The target is Protein CEPU-1 from Trichonephila, possibly a single domain of it: MYCKKMEHALKRQQNFQVPFFAETASNLTVAEGRTATLPCVVENLGNYRLAWIHKDRHNLLTLHDQVITRNPRISIHHNNYRSWWLEIKDVKLEDSGHYMCQINTAPMISQTRHLEVVGNV

The starting nanobody, numbered sequentially rather than by an antibody scheme: EVQLQASGGGLVQAGGSLRLSCAASGRTSSIISMAWFRQAPGKEREFVTAISLSDGRTSYTDSVKGRFTISRDNAKNTVYLEMNSLKPEDTAVYYCATFLFFGDNYRVLEGFAEYWGQGTQVTVSS

The two are predicted to dock like this:
Amino acid sequence: MYCKKMEHALKRQQNFQVPFFAETASNLTVAEGRTATLPCVVENLGNYRLAWIHKDRHNLLTLHDQVITRNPRISIHHNNYRSWWLEIKDVKLEDSGHYMCQINTAPMISQTRHLEVVGNV
Amino acid sequence: EVQLQASGGGLVQAGGSLRLSCAASGRTSSIISMAWFRQAPGKEREFVTAISLSDGRTSYTDSVKGRFTISRDNAKNTVYLEMNSLKPEDTAVYYCATFLFFGDNYRVLEGFAEYWGQGTQVTVSS
């Protein structure tokens, strides 16, 4: 029995209980000295954990709601464990790079954004 | 895919030494760091030490600092764990794992390991 309604219902049900990113990643451009806010919106996070990683430097920045990096300009925020924001205050040119939001599913899923910090020229 | 082969375990007297190896094969170019975890009977798996394959930074749990040394051989995609001054409480199955990053707090990062080895038994007699 082949039903397009059944196929669509099954696909939605398959995604309901596992984490997924609710938005596509977009790149950001931020002026030097301002605050960069990098979002990661996740449905069905449950008991999984979310990490932010600076890919170019291979450094773990935050793990769930804990800031791991010693960089005092970095903070992590969320609303109801769904909308997450990595915040980088007083951005510098060296903050430019790729930032990855990673969820510890099996296999792991991730979403990467490029941050470009531009000078006040 | 990445495969990890851990070896070098065995039986040793307290105060003795062992050297563990973890060799990675397959698509190893994505590996940023490798770590050792251990699990004693009836206990949760715990972090021991990690090394960055990209720049050589290391991290150690407090109970092994000064006794254990992790090192790397990037040409062989292999990390080594030199364990000295072994104590009975070091008795465990030792597992190696890979990560796509390096961090300072691997205690809470176990769930972010990409691949795991099968483990090698270390037994330290009193």

All structures and all shifts in binding described here come from computation, and none has been checked by experiment.

Round 1 makes V108L in the binder's CDR3, and predicted affinity increases. Val108 sat against the target's Leu63, whereas the longer leucine only grazes it, so the contacts don't explain the gain. Possibly the loop is more comfortable without a β-branched residue here. Leu108 is carried forward.

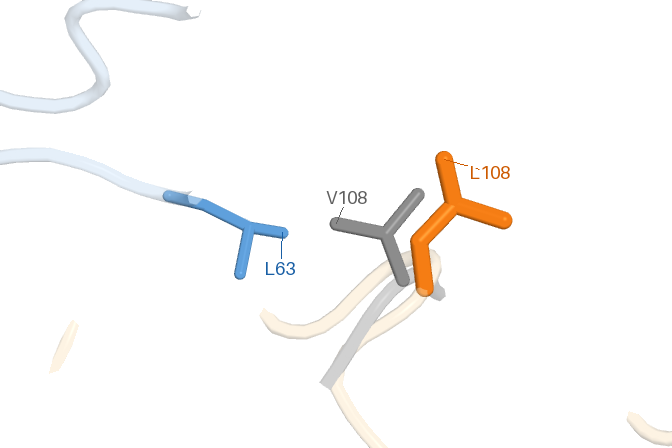
V108L beside the target's Leu63, with the old side chain in gray, the new one in orange and target residues in blue. These views use one predicted model apiece and draw its polar contacts as dashes; the description keeps to bonds found in a majority of the models.

Round 2 tries F101I, also in CDR3, and the variant is expected to be a weaker binder. Phe101 rests on the target's Ile53 and Leu60, two hydrophobic strand residues. With isoleucine, the nanobody can no longer be placed reliably on the target. Isoleucine is just as greasy, so the patch probably needs the reach and flat face of the phenyl ring. Phe101 stays.

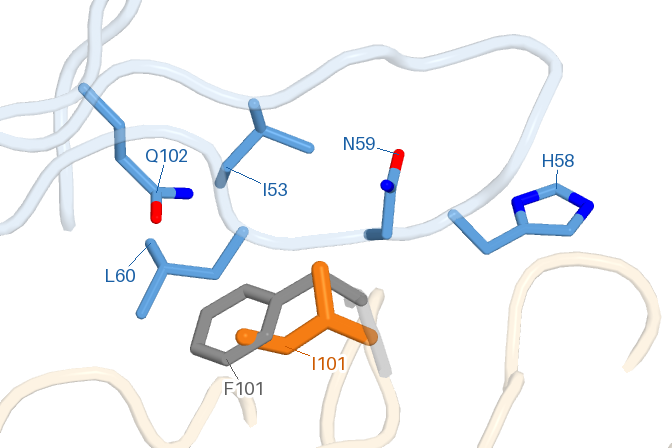
F101I with the target's Ile53, His58, Asn59, Leu60 and Gln102.

With D104P in round 3, predicted affinity is higher. Asp104, in CDR3, made only glancing contact with the target's Arg70, while proline settles against Ile68 in a target loop. A marginal contact between opposite charges is thus traded for a nonpolar one, and proline may also stiffen CDR3 in a useful shape. It joins Leu108 in the best design so far.

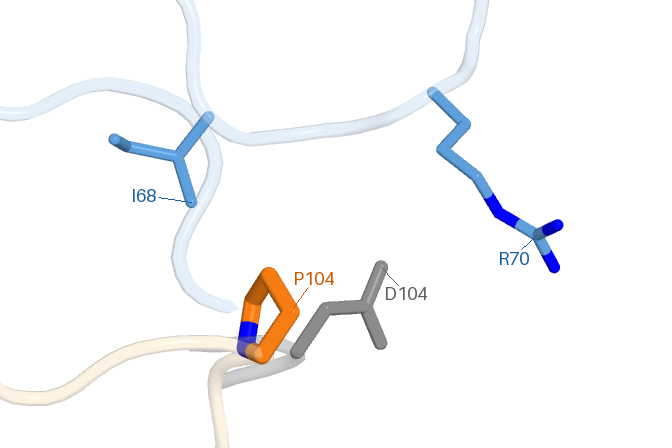
D104P with the target's Ile68 and Arg70.

Round 4 changes the neighboring residue with G103S, and predicted affinity decreases. Serine makes fuller contact with the target's Leu60 than glycine did, and the binder's Leu100 picks up the target's Met100. However, Pro104 comes off the target's Ile68, and the binder's Phe112 off the target's Met108. The added side chain seems to shift the loop at a net cost, and it is not kept.

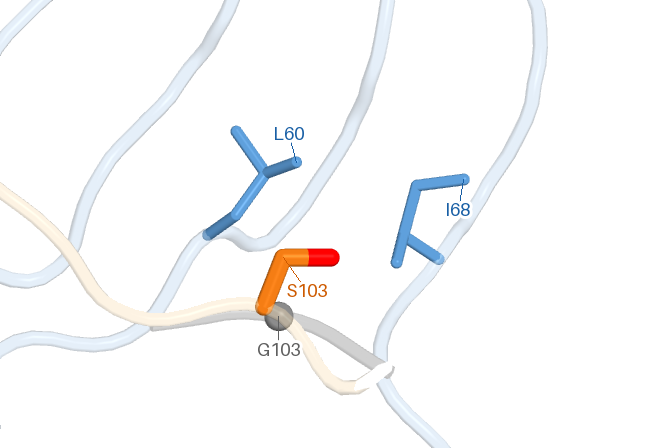
G103S with the target's Leu60 and Ile68.

S33T, in CDR1, leaves predicted affinity essentially unchanged in round 5. Neither serine nor threonine has a lasting contact with the target, so the extra methyl group presumably has nothing to act on. Ser33 is retained.

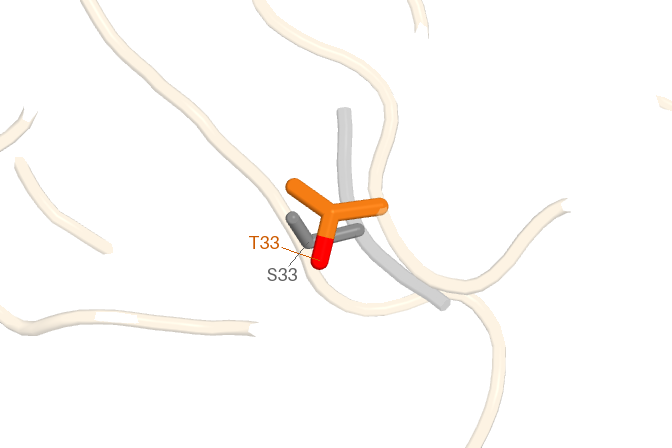
S33T, with no target residue near enough to be drawn.

Round 6 stays in CDR1 with I32Y, which lowers predicted affinity. Tyrosine leans on the target's His58 as isoleucine did, and CDR3 even gains contacts with that histidine, a backbone hydrogen bond from Leu100 and packing from Phe101. But the binder's Phe102 loses its backbone hydrogen bond with the target's Leu60, and the binder's Arg57 loses its hydrogen bond to the target's Asn59. The bulkier ring probably disturbs how CDR3 lines up with this strand, so Ile32 remains.

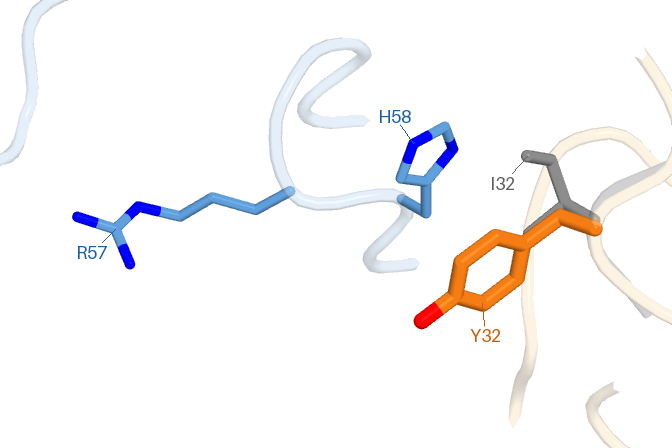
I32Y with the target's Arg57 and His58.

In round 7, F112L gives what is expected to be a much weaker binder. Phe112 is the most widely connected residue in CDR3, nestling among the target's Arg49, Ala51, Leu63, Gln102, Asn104 and Met108. With leucine, no dependable binding pose emerges. An aromatic ring can lie against both nonpolar side chains and the flat polar groups of arginine and amides, and leucine is likely too small and the wrong shape to do the same. The substitution is dropped.

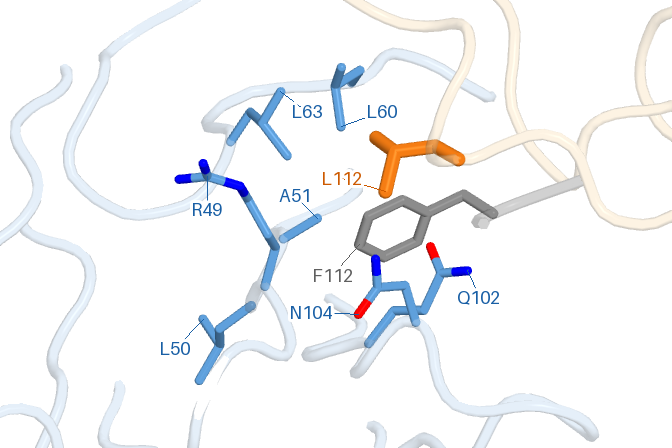
F112L among the target's Arg49, Leu50, Ala51, Leu60, Leu63, Gln102 and Asn104.

Predicted affinity is lower for F102S in round 8. This CDR3 residue pairs backbone to backbone with the target's His58 and Leu60, and serine preserves those hydrogen bonds. The binder's Leu108 moves closer to the target's Leu63, but the link from the binder's Arg57 to the target's Asn59 disappears. Even where the backbone does the bonding, the side chain may matter by steadying a strand-like conformation, which serine does rather poorly. Phe102 is kept.

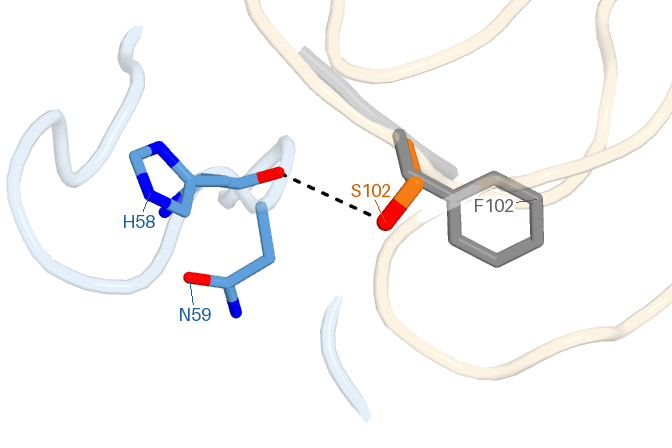
F102S with the target's His58 and Asn59.

Round 9 adds just a hydroxyl group with F101Y, and predicted affinity decreases sharply. The ring still covers the target's Ile53 and Leu60, and the binder's Leu108 gains contact with Leu63. Yet the hydrogen bonds from the binder's Phe102 to Leu60 and from its Arg57 to Asn59 both break. The site apparently cannot take a polar tip without displacing the adjacent backbone. Taken with round 2, this suggests a close fit to phenylalanine, which stays.

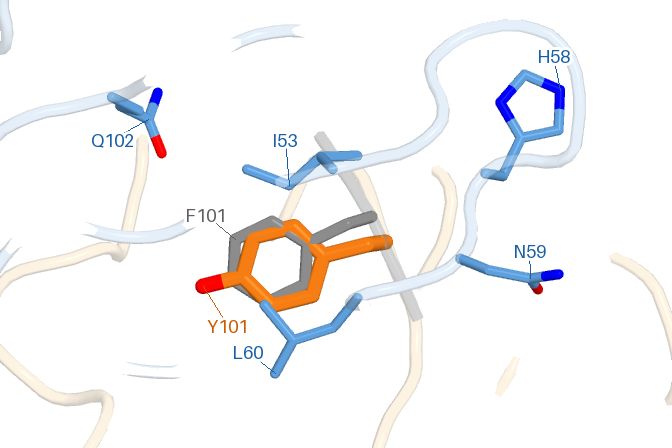
F101Y with the target's Ile53, His58, Asn59, Leu60 and Gln102.

E114F, near the end of CDR3, is the substitution in round 10, and it is expected to make a weaker binder. Glutamate only brushed the target's Met108 in the best design so far. Phenylalanine sits firmly against it, and the binder's Leu100 now reaches the target's Met100 and Met108. Meanwhile the binder's Phe112 loses Met108, so the new hydrophobic contacts may come at the expense of a better one. Glu114 remains.

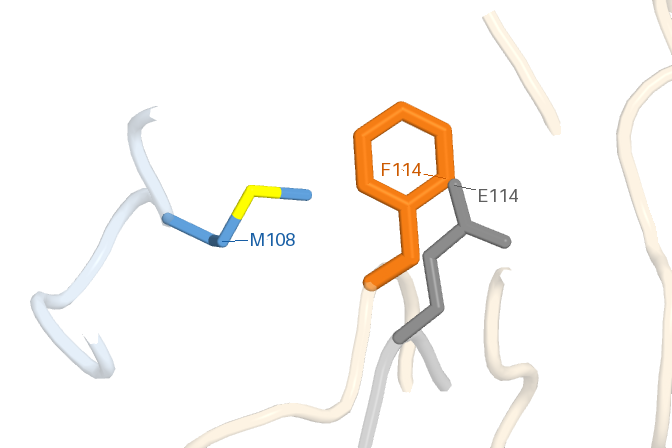
E114F with the target's Met108.

Round 11 combines R57S in CDR2 with F102L in CDR3, and predicted affinity is far lower. Ser57 is too short to replace arginine's hydrogen bond to the target's Asn59 and finds no other stable partner. Leu102 holds the backbone bond with the target's His58 but not the one with Leu60, and the binder's Phe112 slips off Met108. The loss can't be assigned to either substitution alone, and both are discarded.

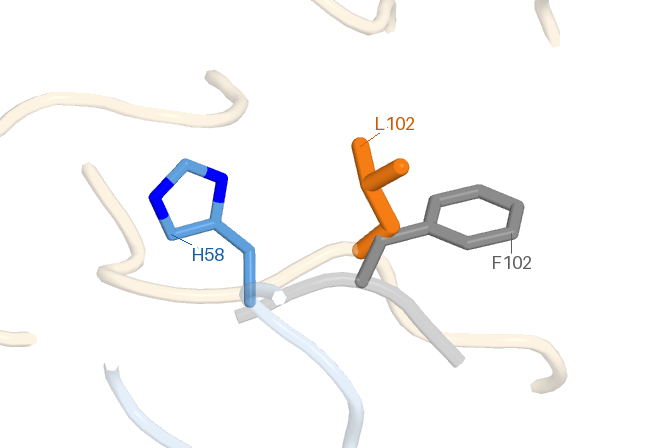
F102L with the target's His58.

For L108S in round 12, predicted affinity is about the same. The binder's Leu108 was only skimming the target's Arg49 and Leu63, and serine still skims Leu63. Since a small polar residue does about as well, the gain in round 1 more likely came from removing valine than from leucine's hydrophobic bulk. The best design so far keeps Leu108.

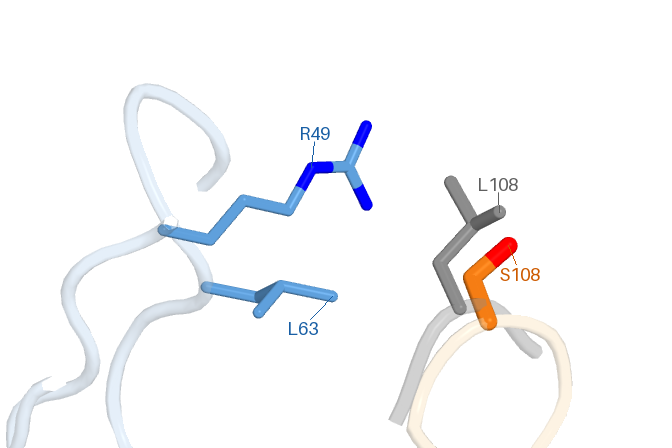
L108S with the target's Arg49 and Leu63.

Round 13 removes a methyl group from CDR3 with A113G, and predicted affinity decreases greatly. Ala113 hardly contacts the target, apart from a light touch on Met108, yet the glycine variant has no well-defined position on it. Alanine's role may be structural, since a flexible glycine could loosen the stretch that presents Phe112. Ala113 stays.

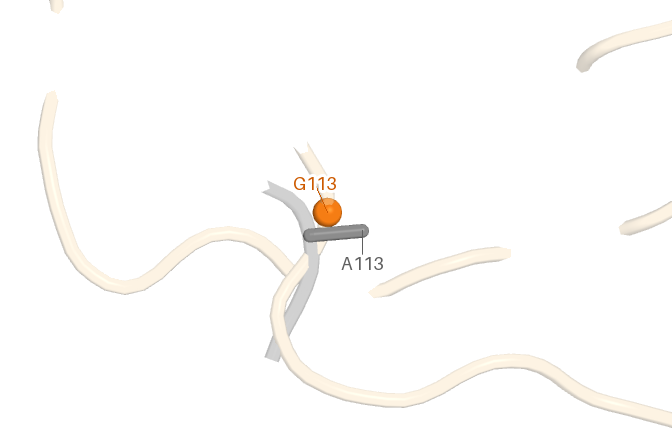
A113G, with the variant laid onto the earlier design's pose and no target residue close enough to be drawn.

Round 14 pairs two conservative CDR3 substitutions, F102Y and E114D, and the result is expected to be a weaker binder. Tyr102 maintains the backbone bonds with the target's His58 and Leu60, and Asp114 stays at the fringe of Met108, much as glutamate did. As in round 8, the binder's Leu108 closes on Leu63 while its Arg57 lets go of Asn59. These small shifts don't reveal which substitution is responsible, and neither is adopted.

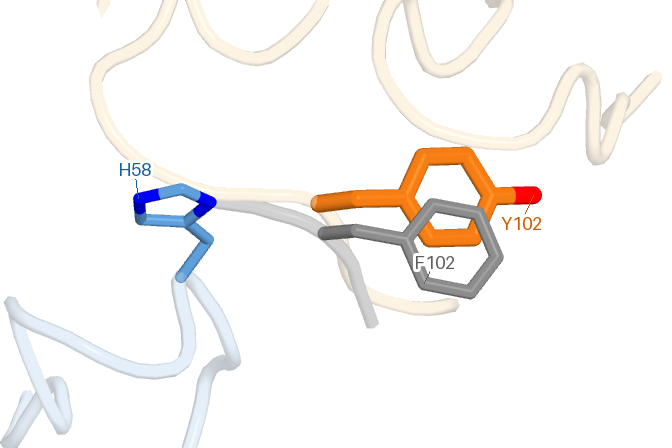
F102Y with the target's His58.

L100G follows in round 15, and predicted affinity is higher. Leu100, early in CDR3, lay only loosely against the target's Ile53 and Gln102, and glycine makes no persistent contact at all. Direct contacts therefore don't account for the gain. Removing a bulky side chain that contributed little may give the loop freedom to seat Phe101 and Phe112 better. Gly100 is carried forward with Pro104 and Leu108.

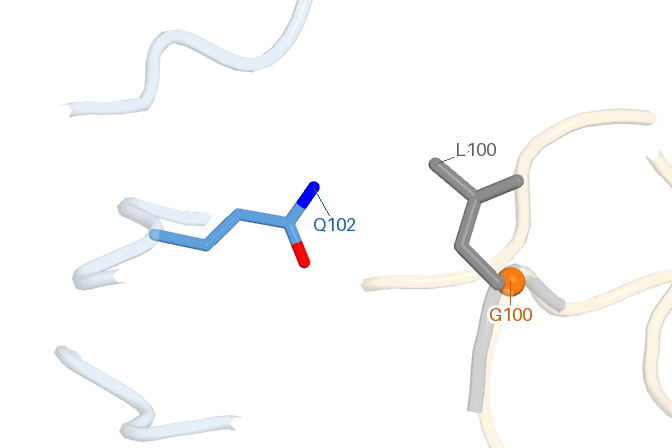
L100G with the target's Gln102.

In round 16, G111K makes predicted affinity much lower. Gly111, in CDR3, lay just within reach of the target's Asn104 and Met108, and lysine retains only a faint contact with Asn104. Next door, the binder's Phe112 loses a contact with the target's Ile103 that it has in the best design so far. Glycine probably provides the close approach or backbone angles that let the ring sit deeply, and it is retained.

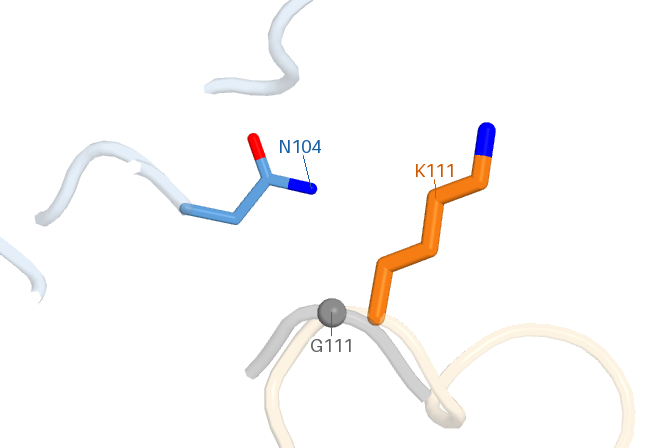
G111K with the target's Asn104.

Round 17 tries A113M, and this variant is expected to be a far weaker binder. Despite its length, methionine makes no more of the target's Met108 than alanine did, and the binder's Phe112 again loses Ile103. With both a smaller and a larger residue faring badly, alanine seems to be the size that supports this part of CDR3, so it stays.

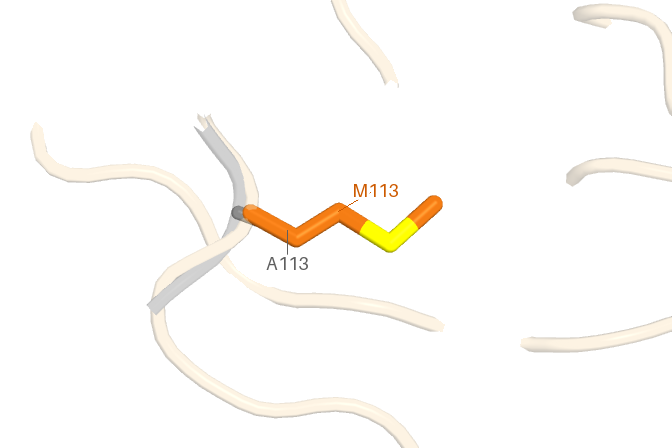
A113M, with no target residue within drawing distance.

Round 18 makes F102T and G103S together in CDR3, and predicted affinity increases. Thr102 keeps the backbone hydrogen bonds with the target's His58 and Leu60. Ser103 presses on Leu60, which glycine scarcely reached, and this time Pro104 holds on to Ile68. The gain comes even though the binder's Arg57 gives up Asn59 and ends up near the target's Arg70, a like charge. Threonine favors extended backbones and may suit the strand pairing, but it was never tried alone. G103S by itself lowered predicted affinity before Gly100 was present, so the benefit belongs to the pair in this background. Both are kept.

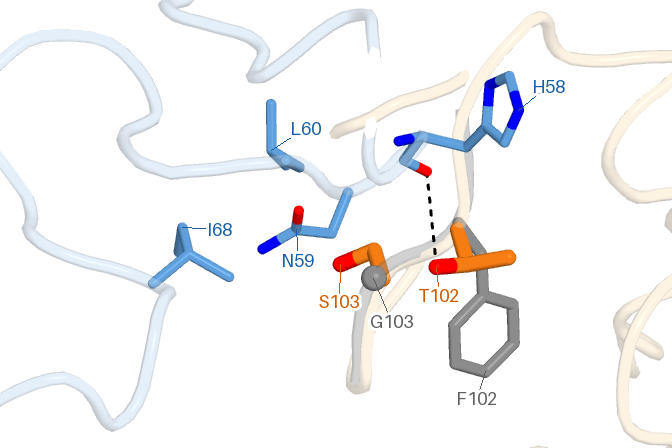
F102T and G103S with the target's His58, Asn59, Leu60 and Ile68.

That makes the round 18 design the best overall. It carries L100G, F102T, G103S, D104P and V108L, its modelled interface is confident, and its predicted affinity is far higher than that of the starting nanobody.

Its sequence is: EVQLQASGGGLVQAGGSLRLSCAASGRTSSIISMAWFRQAPGKEREFVTAISLSDGRTSYTDSVKGRFTISRDNAKNTVYLEMNSLKPEDTAVYYCATFGFTSPNYRLLEGFAEYWGQGTQVTVSS

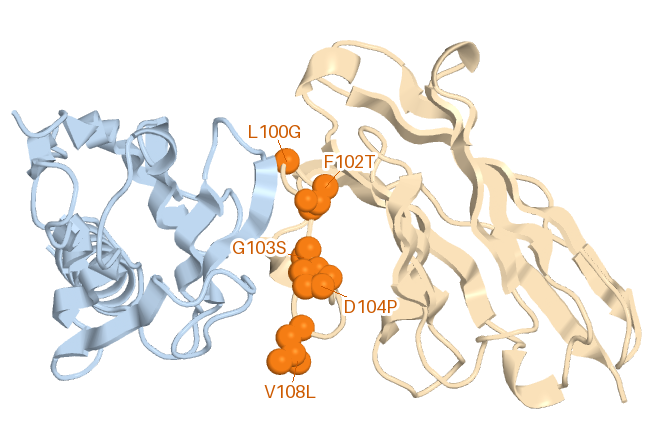
The whole final complex, with the target in pale blue, the binder in pale orange and the side chains that differ from the start as orange spheres.

For this target, the predictions favor a CDR3 anchored by two phenylalanines. The binder's Phe101 covers the target's Ile53 and Leu60, and its Phe112 fills the site formed by Arg49, Ala51, Leu63, Gln102, Ile103, Asn104 and Met108. Between these anchors, binder residue 102 should keep its backbone paired with the target's His58 and Leu60, which works best here as Thr102 with Ser103, in a loop that has Gly100. Nonpolar side chains complete the interface, with the binder's Pro104 on the target's Ile68, Leu109 on Leu60 and Leu63, and Ile32 on His58.

The predictions also favor small residues around the anchors, namely Gly100, Gly111 and Ala113. Binder position 108 accepts leucine or serine, position 33 accepts serine or threonine, and the hydrogen bond from Arg57 is not essential. They argue against aliphatic replacements for either phenylalanine, a hydroxyl on the ring at 101, glycine at 113, and added bulk at binder positions 32, 111, 113 or 114. A new contact is unlikely to pay if it unseats Phe112 or breaks the backbone pairing.